How does an antibody grip a surface where exposed carboxylates lie beside aromatic rings and lysines? Charged groups need partners to make up for the water they lose on burial, while rings need close packing. This is the problem posed by a mostly β-strand site on a DUF1433 domain-containing protein from Paenibacillus. All structures here are models, and the effects on binding are computed estimates that no experiment has tested.

The target sequence is: MRYPTQTPVGNRNIRLLKYFSLLLLTLCTVTIATGCGGLSDKEAKTFYKKAIPIGQKYFQEHYDAEIIFTDYDINMPNSSTMFLYGYVKNDQTINISLSLDIPSMEIRSAKGPEDFIKKRIQ

The starting antibody Fv is: VH: DVQLQESGPSLVKPSQTLSLTCSVTGDSDDLDPLSWIRKFPGNRLEYMGYVGDEGGTPYNPSLKSRISITRDTSKNQYYLDLNSVTTEDTATYYCANIRGNYWGQGTLVTVSA VL: DIVLTQSPATLSVTPGNSVSLSCRASQSVWESIHWYQQKSHESPRLLIKFINNLLSGIPSRFSGSGSGTDFTLSINSVETEDFGMYFCQQKFTGHPTFGGGTKLEIK

The predicted pose of the binder on its target:
């Protein structure tokens, strides 16, 4: 295998390679606190910040709704799932959640009141 | 280390406003949003609501006509105001981050004539 | 609101024996069930997230299981420090709700 040219990291399409490099750095800096393979609070918040615009776009496209996200949680090591929690802008009675796989950021499902979820558009 | 502590009156008369403060010490970056939970006599826990960076304050629907949760970021303090209290609002009040891994010690508030 | 029903309300046990505490949801909450412990004069303590993920510092004698609407907290070989209240919580959608609790007491 011959050497790739010097490709800027910012043009990469491989999330796994970026994530592997970040994991190695965290192993060197946080192995005492969280152990190998754990997700630090800073890493979790980084995933949350990336997921917000993805979730906002998803609800705008499929529900014609603007979502204010307010919190997250992560189910690890049982699964690699991030949950986003929020509500419809200007209607705090409509609370929703969105689950995503991490690190891929692929959306698993949206949950919310039945009347809201039934209005899904393609 | 992060510490949460509730403060306010331990006795409030019916029809008055119950006002509590949650003071945060230590690095608070992971506390947002901060929520209020109460525990009634008989050990029932009730989620009241939260306040976060995004500006909205979604409340428990049973309380939304009477509750206000606010914050002062310069003082690192969070506030609960519950209007028009009755004896049924007697409870131990906790502040906690919404993910539930940081809790204050709780403060008992009795509503009595 | 999603209602969580915990049973039994009180469970008396001799230290060294094992117990199981039940939590049943009024509708599916998928994996979004969490467990709290509250000892006398203490704040609630999160034990388990998402059915079965123990938080750091929680003894391995605690475990969780279940799916959908039926969930169980198990304590293998109860120790005297385990007595107190146990609450399940859903954080699925809407505002979180708690079960009514199970009091674990010495027999």
């Amino acid at each position: 295998m011959r050497y790739p040219t010097q490709t800027p990291v910012g043009n990469r399409n491989i999330r796994l390679l970026k994530y592997f490099s970040l994991l190695l750095l965290t192993l060197c800096t946080v192995t005492i606190a969280t152990g190998c393979g754990g997700l630090s609070d800073k890493e979790a918040k980084t995933f949350y910040k990336k997921a917000i615009p993805i979730g906002q776009k998803y609800f705008q496209e499929h529900y014609d709704a603007e979502i204010i996200f307010t919190d997250y949680d992560i189910n690890m090591p049982n699964s690699s799932t991030m949950f986003l929690y929020g509500y419809v802008k200007n209607d705090q009675t409509i609370n929703i959640s969105l689950s995503l796989d991490i690190p891929s950021m692929e959306i698993r499902s949206a949950k919310g009141p039945e009347d809201f979820i039934k209005k899904r558009i393609q | 280390d992060v510490q949460l502590q509730e403060s306010g009156p331990s006795l409030v008369k019916p029809s008055q406003t119950l006002s509590l403060t949650c003071s945060v010490t230590g690095d608070s970056d992971d506390l947002d949003p901060l929520s209020w939970i109460r525990k009634f006599p008989g050990n029932r826990l009730e989620y009241m609501g939260y306040v976060g960076d995004e500006g909205g304050t979604p409340y428990n629907p049973s309380l939304k006509s009477r509750i206000s949760i606010t914050r002062d970021t310069s003082k690192n303090q969070y506030y609960l105001d519950l209007n028009s209290v009755t004896t049924e609002d007697t409870a131990t009040y906790y502040c906690a981050n919404i993910r539930g891994n940081y809790w204050g010690q709780g403060t008992l508030v009795t509503v009595s004539a | 609101d999603i209602v969580l029903t915990q049973s039994p309300a009180t469970l008396s046990v001799t230290p060294g024996n094992s117990v199981s505490l039940s939590c049943r949801a009024s509708q599916s909450v998928w994996e979004s069930i969490h467990w709290y412990q509250q000892k006398s004069h203490e704040s609630p303590r999160l034990l388990i997230k998402f059915i079965n993920n123990l938080l750091s510092g929680i003894p391995s004698r605690f475990s969780g299981s279940g799916s959908g609407t039926d969930f169980t907290l198990s304590i293998n070989s109860v120790e005297t420090e385990d007595f107190g209240m146990y609450f399940c919580q859903q954080k699925f959608t809407g505002h979180p709700t708690f079960g009514g609790g199970t009091k674990l007491e010495i027999k």

HC and LC mark the antibody's heavy and light chains, each numbered sequentially rather than by an antibody scheme. Each mutant is built on, and compared with, the baseline, the best design so far.

What does HC R99K do in CDR-H3? Predicted binding is weaker. The arginine forms a salt bridge with target D71 and packs against Y72. Lysine keeps the bridge and hydrogen-bonds to the Y72 backbone, but LC K91 loses its own links to target D71 and Y85. Conserving a charge apparently does not conserve the network around it.

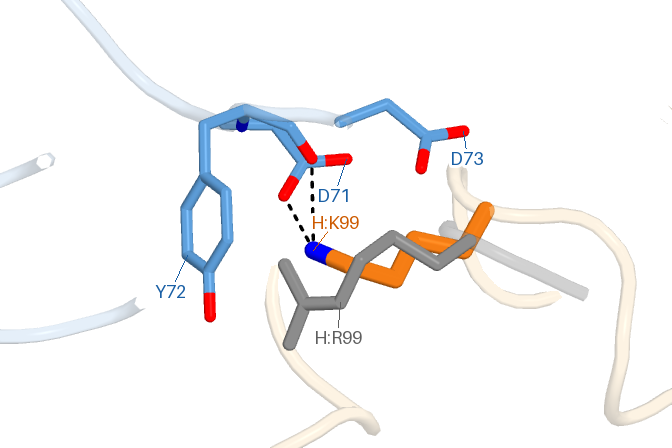
HC R99K near target D71, Y72 and D73, with the old side chain gray, the new one orange and target residues blue. Throughout, dashed lines are the polar contacts of just the one model drawn; the text follows the consensus of the predictions, so the two can differ.

How does HC T57I with LC F50Y/N52F fare? The predicted loss is large. In the baseline, LC F50 lies against target D73, I74, N75 and F83, while HC T57 and LC N52 only graze target Q92 and N78, respectively. The mutant cannot be placed reliably on the target, so no single replacement can be blamed.

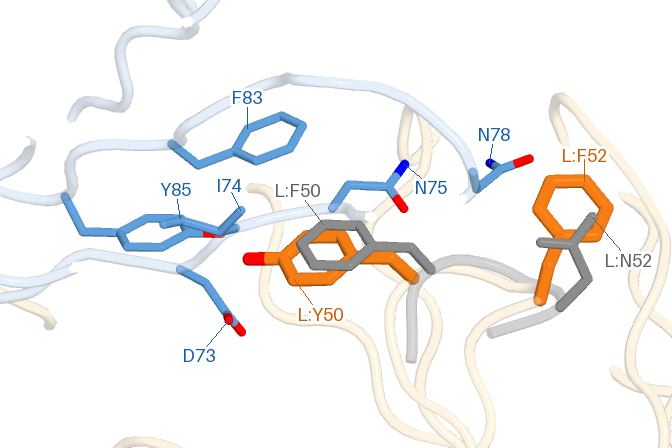
LC F50Y/N52F laid onto the earlier pose, near target D73, N75, N78 and F83.

What happens with HC P33A/G55V and LC F92Y? The predicted effect is strongly negative. Alanine gives up the proline's packing on target T70 and D71, and valine adds only a faint touch on target F69. In CDR-L3, tyrosine rests on target S97 without the phenylalanine's backbone hydrogen bond there or its packing on K111. The pose shifts and HC R99 loses its salt bridge to target D71, with the cause unresolved among the replacements.

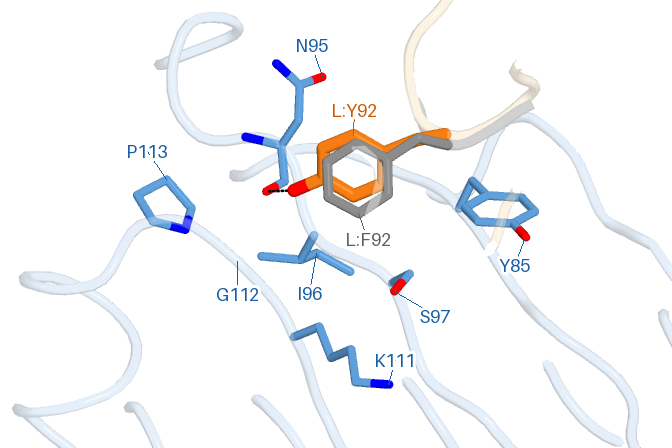
LC F92Y near target S97 and K111, with the old binder laid onto the new pose.

Does LC S32A matter in CDR-L1? It brings a predicted loss. Alanine packs against target F83, which serine only brushes, but LC W30 leaves target K111 and LC K91 loses its bridge to target D71. These losses may outweigh the small nonpolar contact.

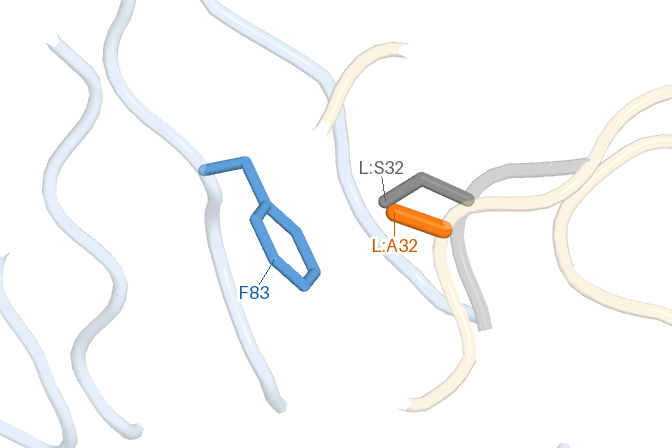
LC S32A beside target F83.

And HC R99K together with LC N52I/T93S? This mutant is inferior by the score. HC K99 again bridges to target D71, LC I52 packs on target N78, and LC S93 stays against target K111 while hydrogen-bonding to the G112 backbone. As with R99K alone, LC K91 loses its bridge to target D71, though the light-chain replacements may also contribute to the result.

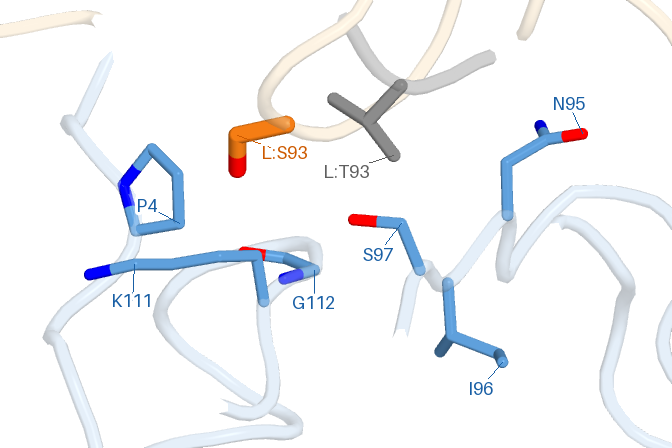
LC T93S near target S97, K111 and G112.

What comes of LC G94D in CDR-L3? The predicted effect is negative. Glycine hardly reaches target N95, whereas aspartate packs on target Y87 and hydrogen-bonds to Q92 and, through its backbone, to N95. However, the pose shifts, separating HC P33 from target D71 and breaking the hydrogen bond from HC Y50 to target T70. The new contacts seem to come at the expense of established ones.

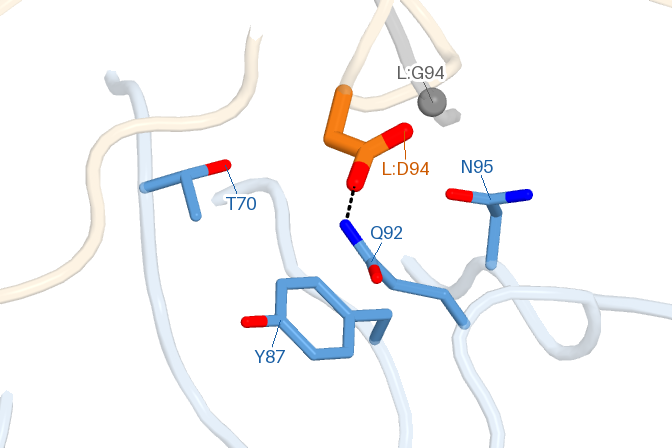
LC G94D near target Y87, Q92 and N95, with the old binder laid onto the new pose.

What about LC N52L in CDR-L2? Predicted binding is much weaker. Leucine packs on target N78, which asparagine only skims, but the pose shifts. LC N53 loses its packing on that same residue, and LC K91 its backbone hydrogen bond to target Y85. A hydrophobic group may suit this polar loop poorly, although the contacts hardly explain so large a drop.

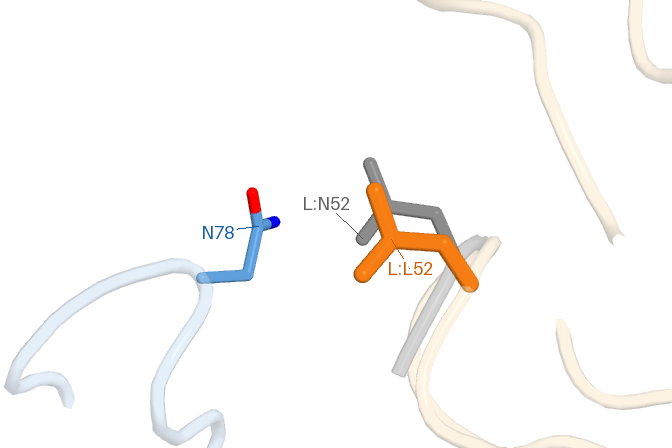
LC N52L beside target N78.

How does HC P33F/P58I with LC K91R compare? It gives a predicted gain and becomes the baseline. HC F33 packs on target D71 but lacks the proline's contact with T70, and HC I58 meets target Y87 more lightly than proline does. In CDR-L3, arginine keeps the lysine's links to target D71 and Y85 and adds a salt bridge to D73. HC D53 also gains hydrogen bonds to target Y48 and the T70 backbone. A broad guanidinium group plausibly suits the neighboring carboxylates, but no replacement is tested alone.

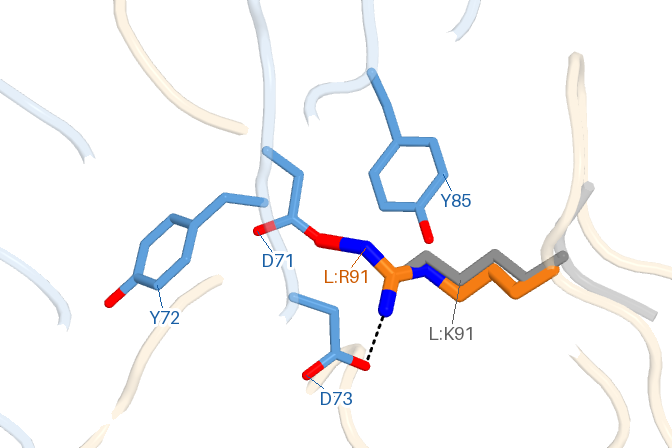
LC K91R near target D71, D73 and Y85.

What does LC F50Y do by itself? The result is a large predicted loss. Phenylalanine covers target D73, I74, N75 and F83. Tyrosine instead hydrogen-bonds to target D71 and packs on D71, D73 and Y85, with the antibody in a different pose. The original arrangement apparently accommodates the added hydroxyl poorly.

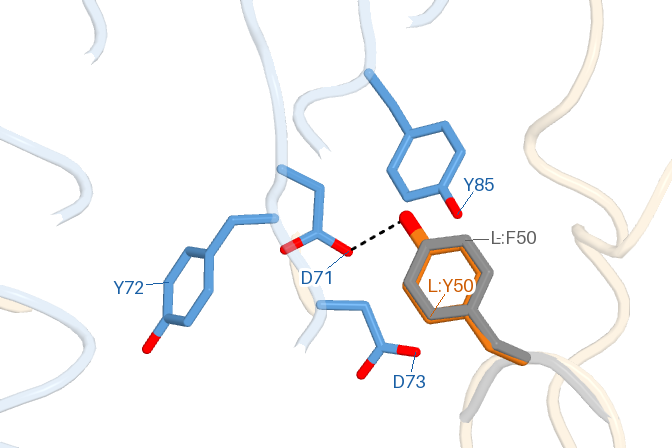
LC F50Y near target D71, D73 and Y85, with the old binder laid onto the new pose.

How does LC S32F turn out? Predicted binding is about the same, and the baseline stands. The ring packs against target F83 and K111, where serine only grazes F83 and Y85. Meanwhile LC E31 loses its contact with target F83, and LC F92 its backbone hydrogen bond to target S97, so gains and losses may cancel.

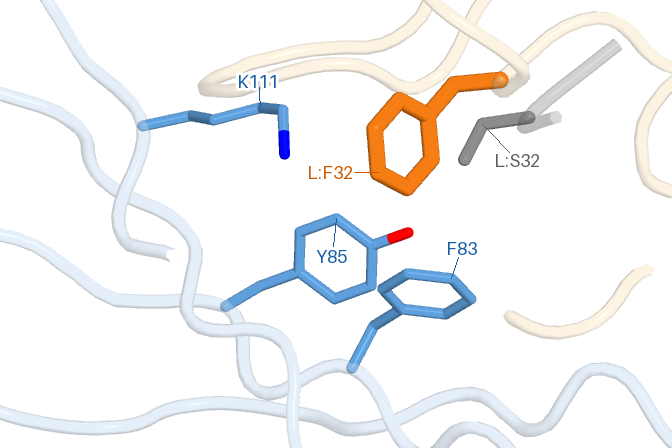
LC S32F near target F83, Y85 and K111.

What follows from the charge reversal HC D29K in CDR-H1? The mutant is inferior by the score. Either side chain makes only marginal contact with target K45. The pose shifts, however, and HC F33, Y50 and D53 lose contacts with target D71, T70 and Y48, respectively. Repulsion between lysines could contribute, but the local contacts do not establish it.

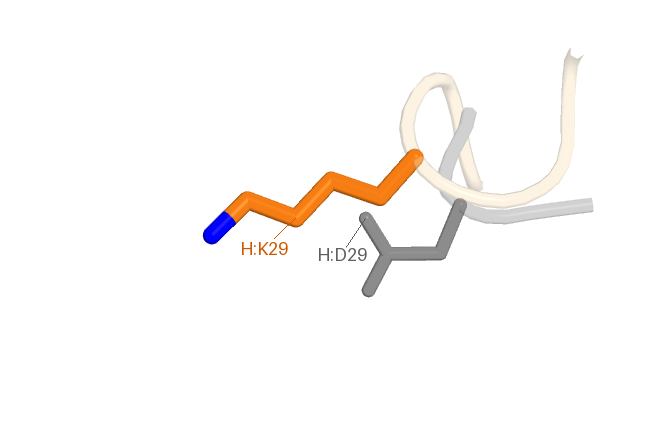
HC D29K with the old binder laid onto the new pose and no target residue close enough to be drawn.

What is the effect of LC W30M in CDR-L1? Predicted binding weakens. Tryptophan spreads across target F83, S99, S109 and K111, while methionine just reaches S109. A flexible, narrow chain probably cannot replace the broad face of a ring here.

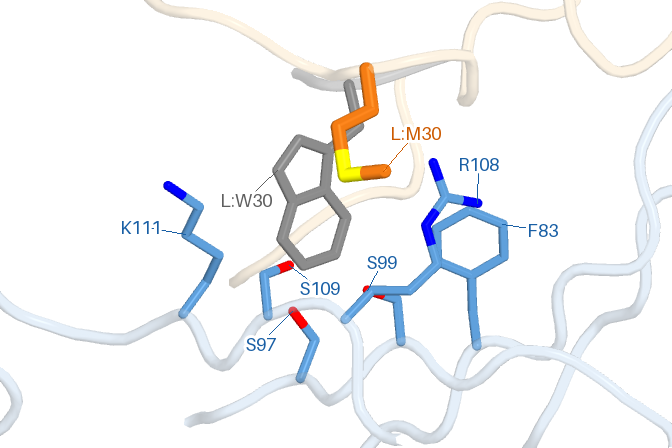
LC W30M near target F83, S99, S109 and K111.

Where does HC L31N in CDR-H1 lead? The predicted effect is positive, and the replacement is carried forward. Leucine has no lasting contact with the target, whereas asparagine packs against target K45. As the pose shifts, LC T93 gains packing on target K111 and LC R91 on target D71, though R91 loses its bonds to D73 and Y85. A polar amide may suit this charged edge better, but the contacts only partly explain the gain.

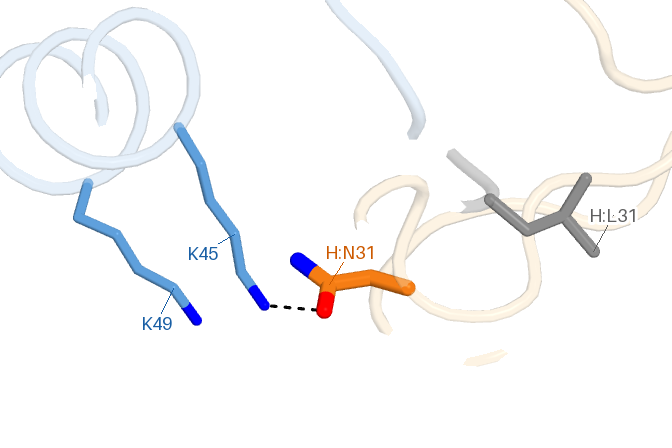
HC L31N near target K45 and K49, with the old binder laid onto the new pose.

What does HC I98K bring to CDR-H3? Predicted binding falls sharply. Isoleucine packs on target D71, while lysine sits only loosely by T70 and D71 and forms no salt bridge. The pose shifts, and HC D53 loses its hydrogen bonds to target Y48 and T70. This position seems to need compact packing more than charge.

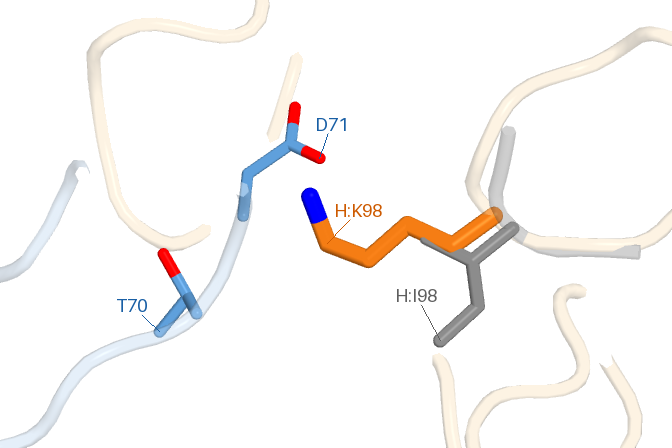
HC I98K near target T70 and D71, with the old binder laid onto the new pose.

How does HC N31D with LC F50K/R91F perform? It is far inferior by the score. The replacements remove the amide against target K45, the ring over target D73 to N75 and F83, and an arginine bridging to target D71. No dependable pose emerges, so the new contacts and each replacement's share of the loss are unknown.

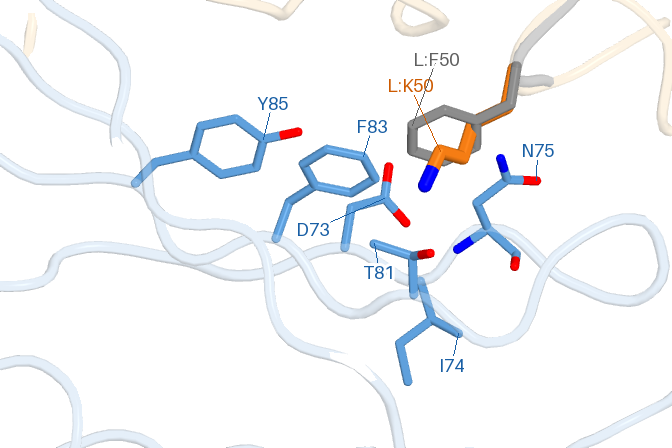
LC F50K laid onto the earlier pose, near target D73, N75 and F83.

What about LC W30Y? The predicted effect is essentially neutral, and tryptophan stays. In this baseline it packs on target K111, and tyrosine does likewise. Together with the methionine result, this suggests that the position favors an aromatic ring without requiring an indole.

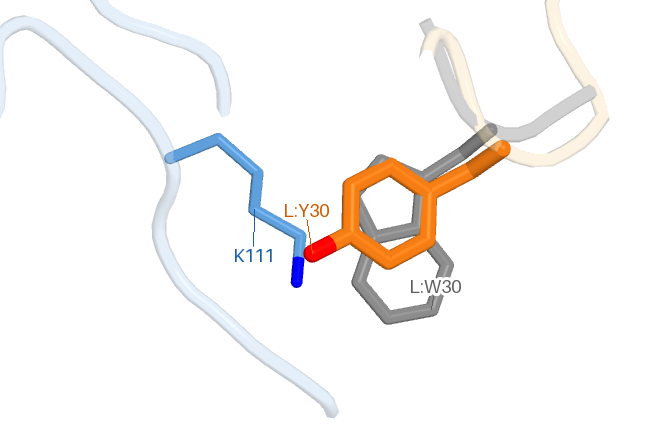
LC W30Y beside target K111.

What does LC P96R do in CDR-L3? Predicted binding is stronger, and the replacement is kept. Proline makes no consistent target contact, but arginine forms a salt bridge with target D71. LC R91 moves from target D71 to D73, and HC R99 gains a bridge to D73 too. The added charge appears to let the arginines cover this acidic patch more fully.

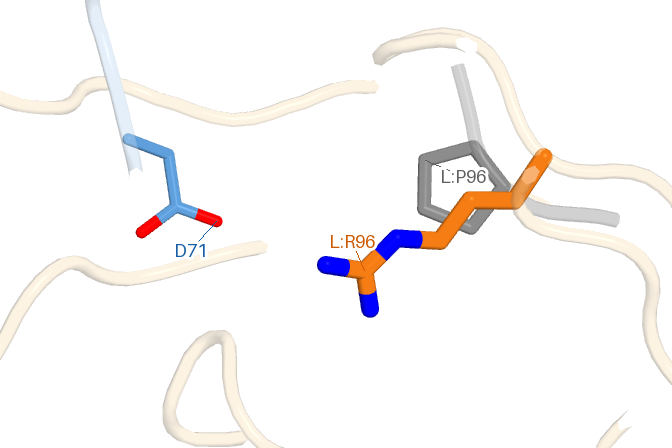
LC P96R beside target D71.

The best design overall carries HC L31N/P33F/P58I and LC K91R/P96R. It is far superior to the start by the score, and its interface is modeled with confidence.

Its sequence is: VH: DVQLQESGPSLVKPSQTLSLTCSVTGDSDDNDFLSWIRKFPGNRLEYMGYVGDEGGTIYNPSLKSRISITRDTSKNQYYLDLNSVTTEDTATYYCANIRGNYWGQGTLVTVSA VL: DIVLTQSPATLSVTPGNSVSLSCRASQSVWESIHWYQQKSHESPRLLIKFINNLLSGIPSRFSGSGSGTDFTLSINSVETEDFGMYFCQQRFTGHRTFGGGTKLEIK

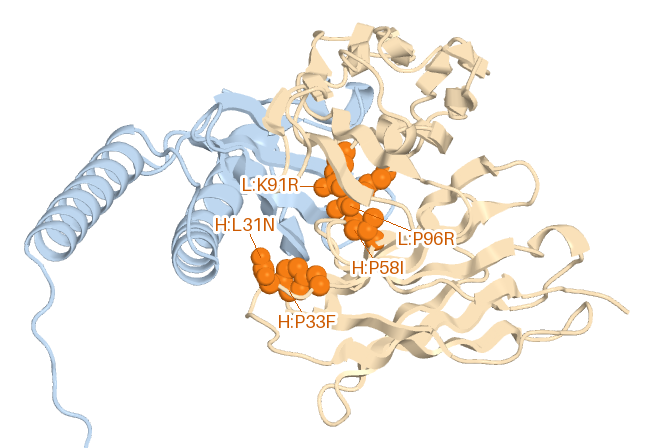
The whole final complex, with the target pale blue, the binder pale orange and side chains that differ from the start as orange spheres.

So what does this target want from a binder? The predictions favor arginines around target D71 and D73, supplied by HC R99, LC R91 and LC R96 and supported by LC K49. Beside them belongs nonpolar packing, with HC I98 and F33 on target D71 and LC F50 over target D73, N75 and F83. Aromatic rings at LC 30 and 92 lie against target K111. Hydrogen bonds hold the flanks, from HC Y50 and D53 to target T70, from HC D53 to target Y48, and from LC N52 and N53 to target N78 and N75. A polar residue is preferred to leucine at HC 31, near target K45.

The predictions disfavor lysine at HC 29, 98 or 99, tyrosine at LC 50, leucine at LC 52, methionine at LC 30, alanine at LC 32 and aspartate at LC 94. They favor judging each new contact by what it displaces, especially around target T70, D71 and D73.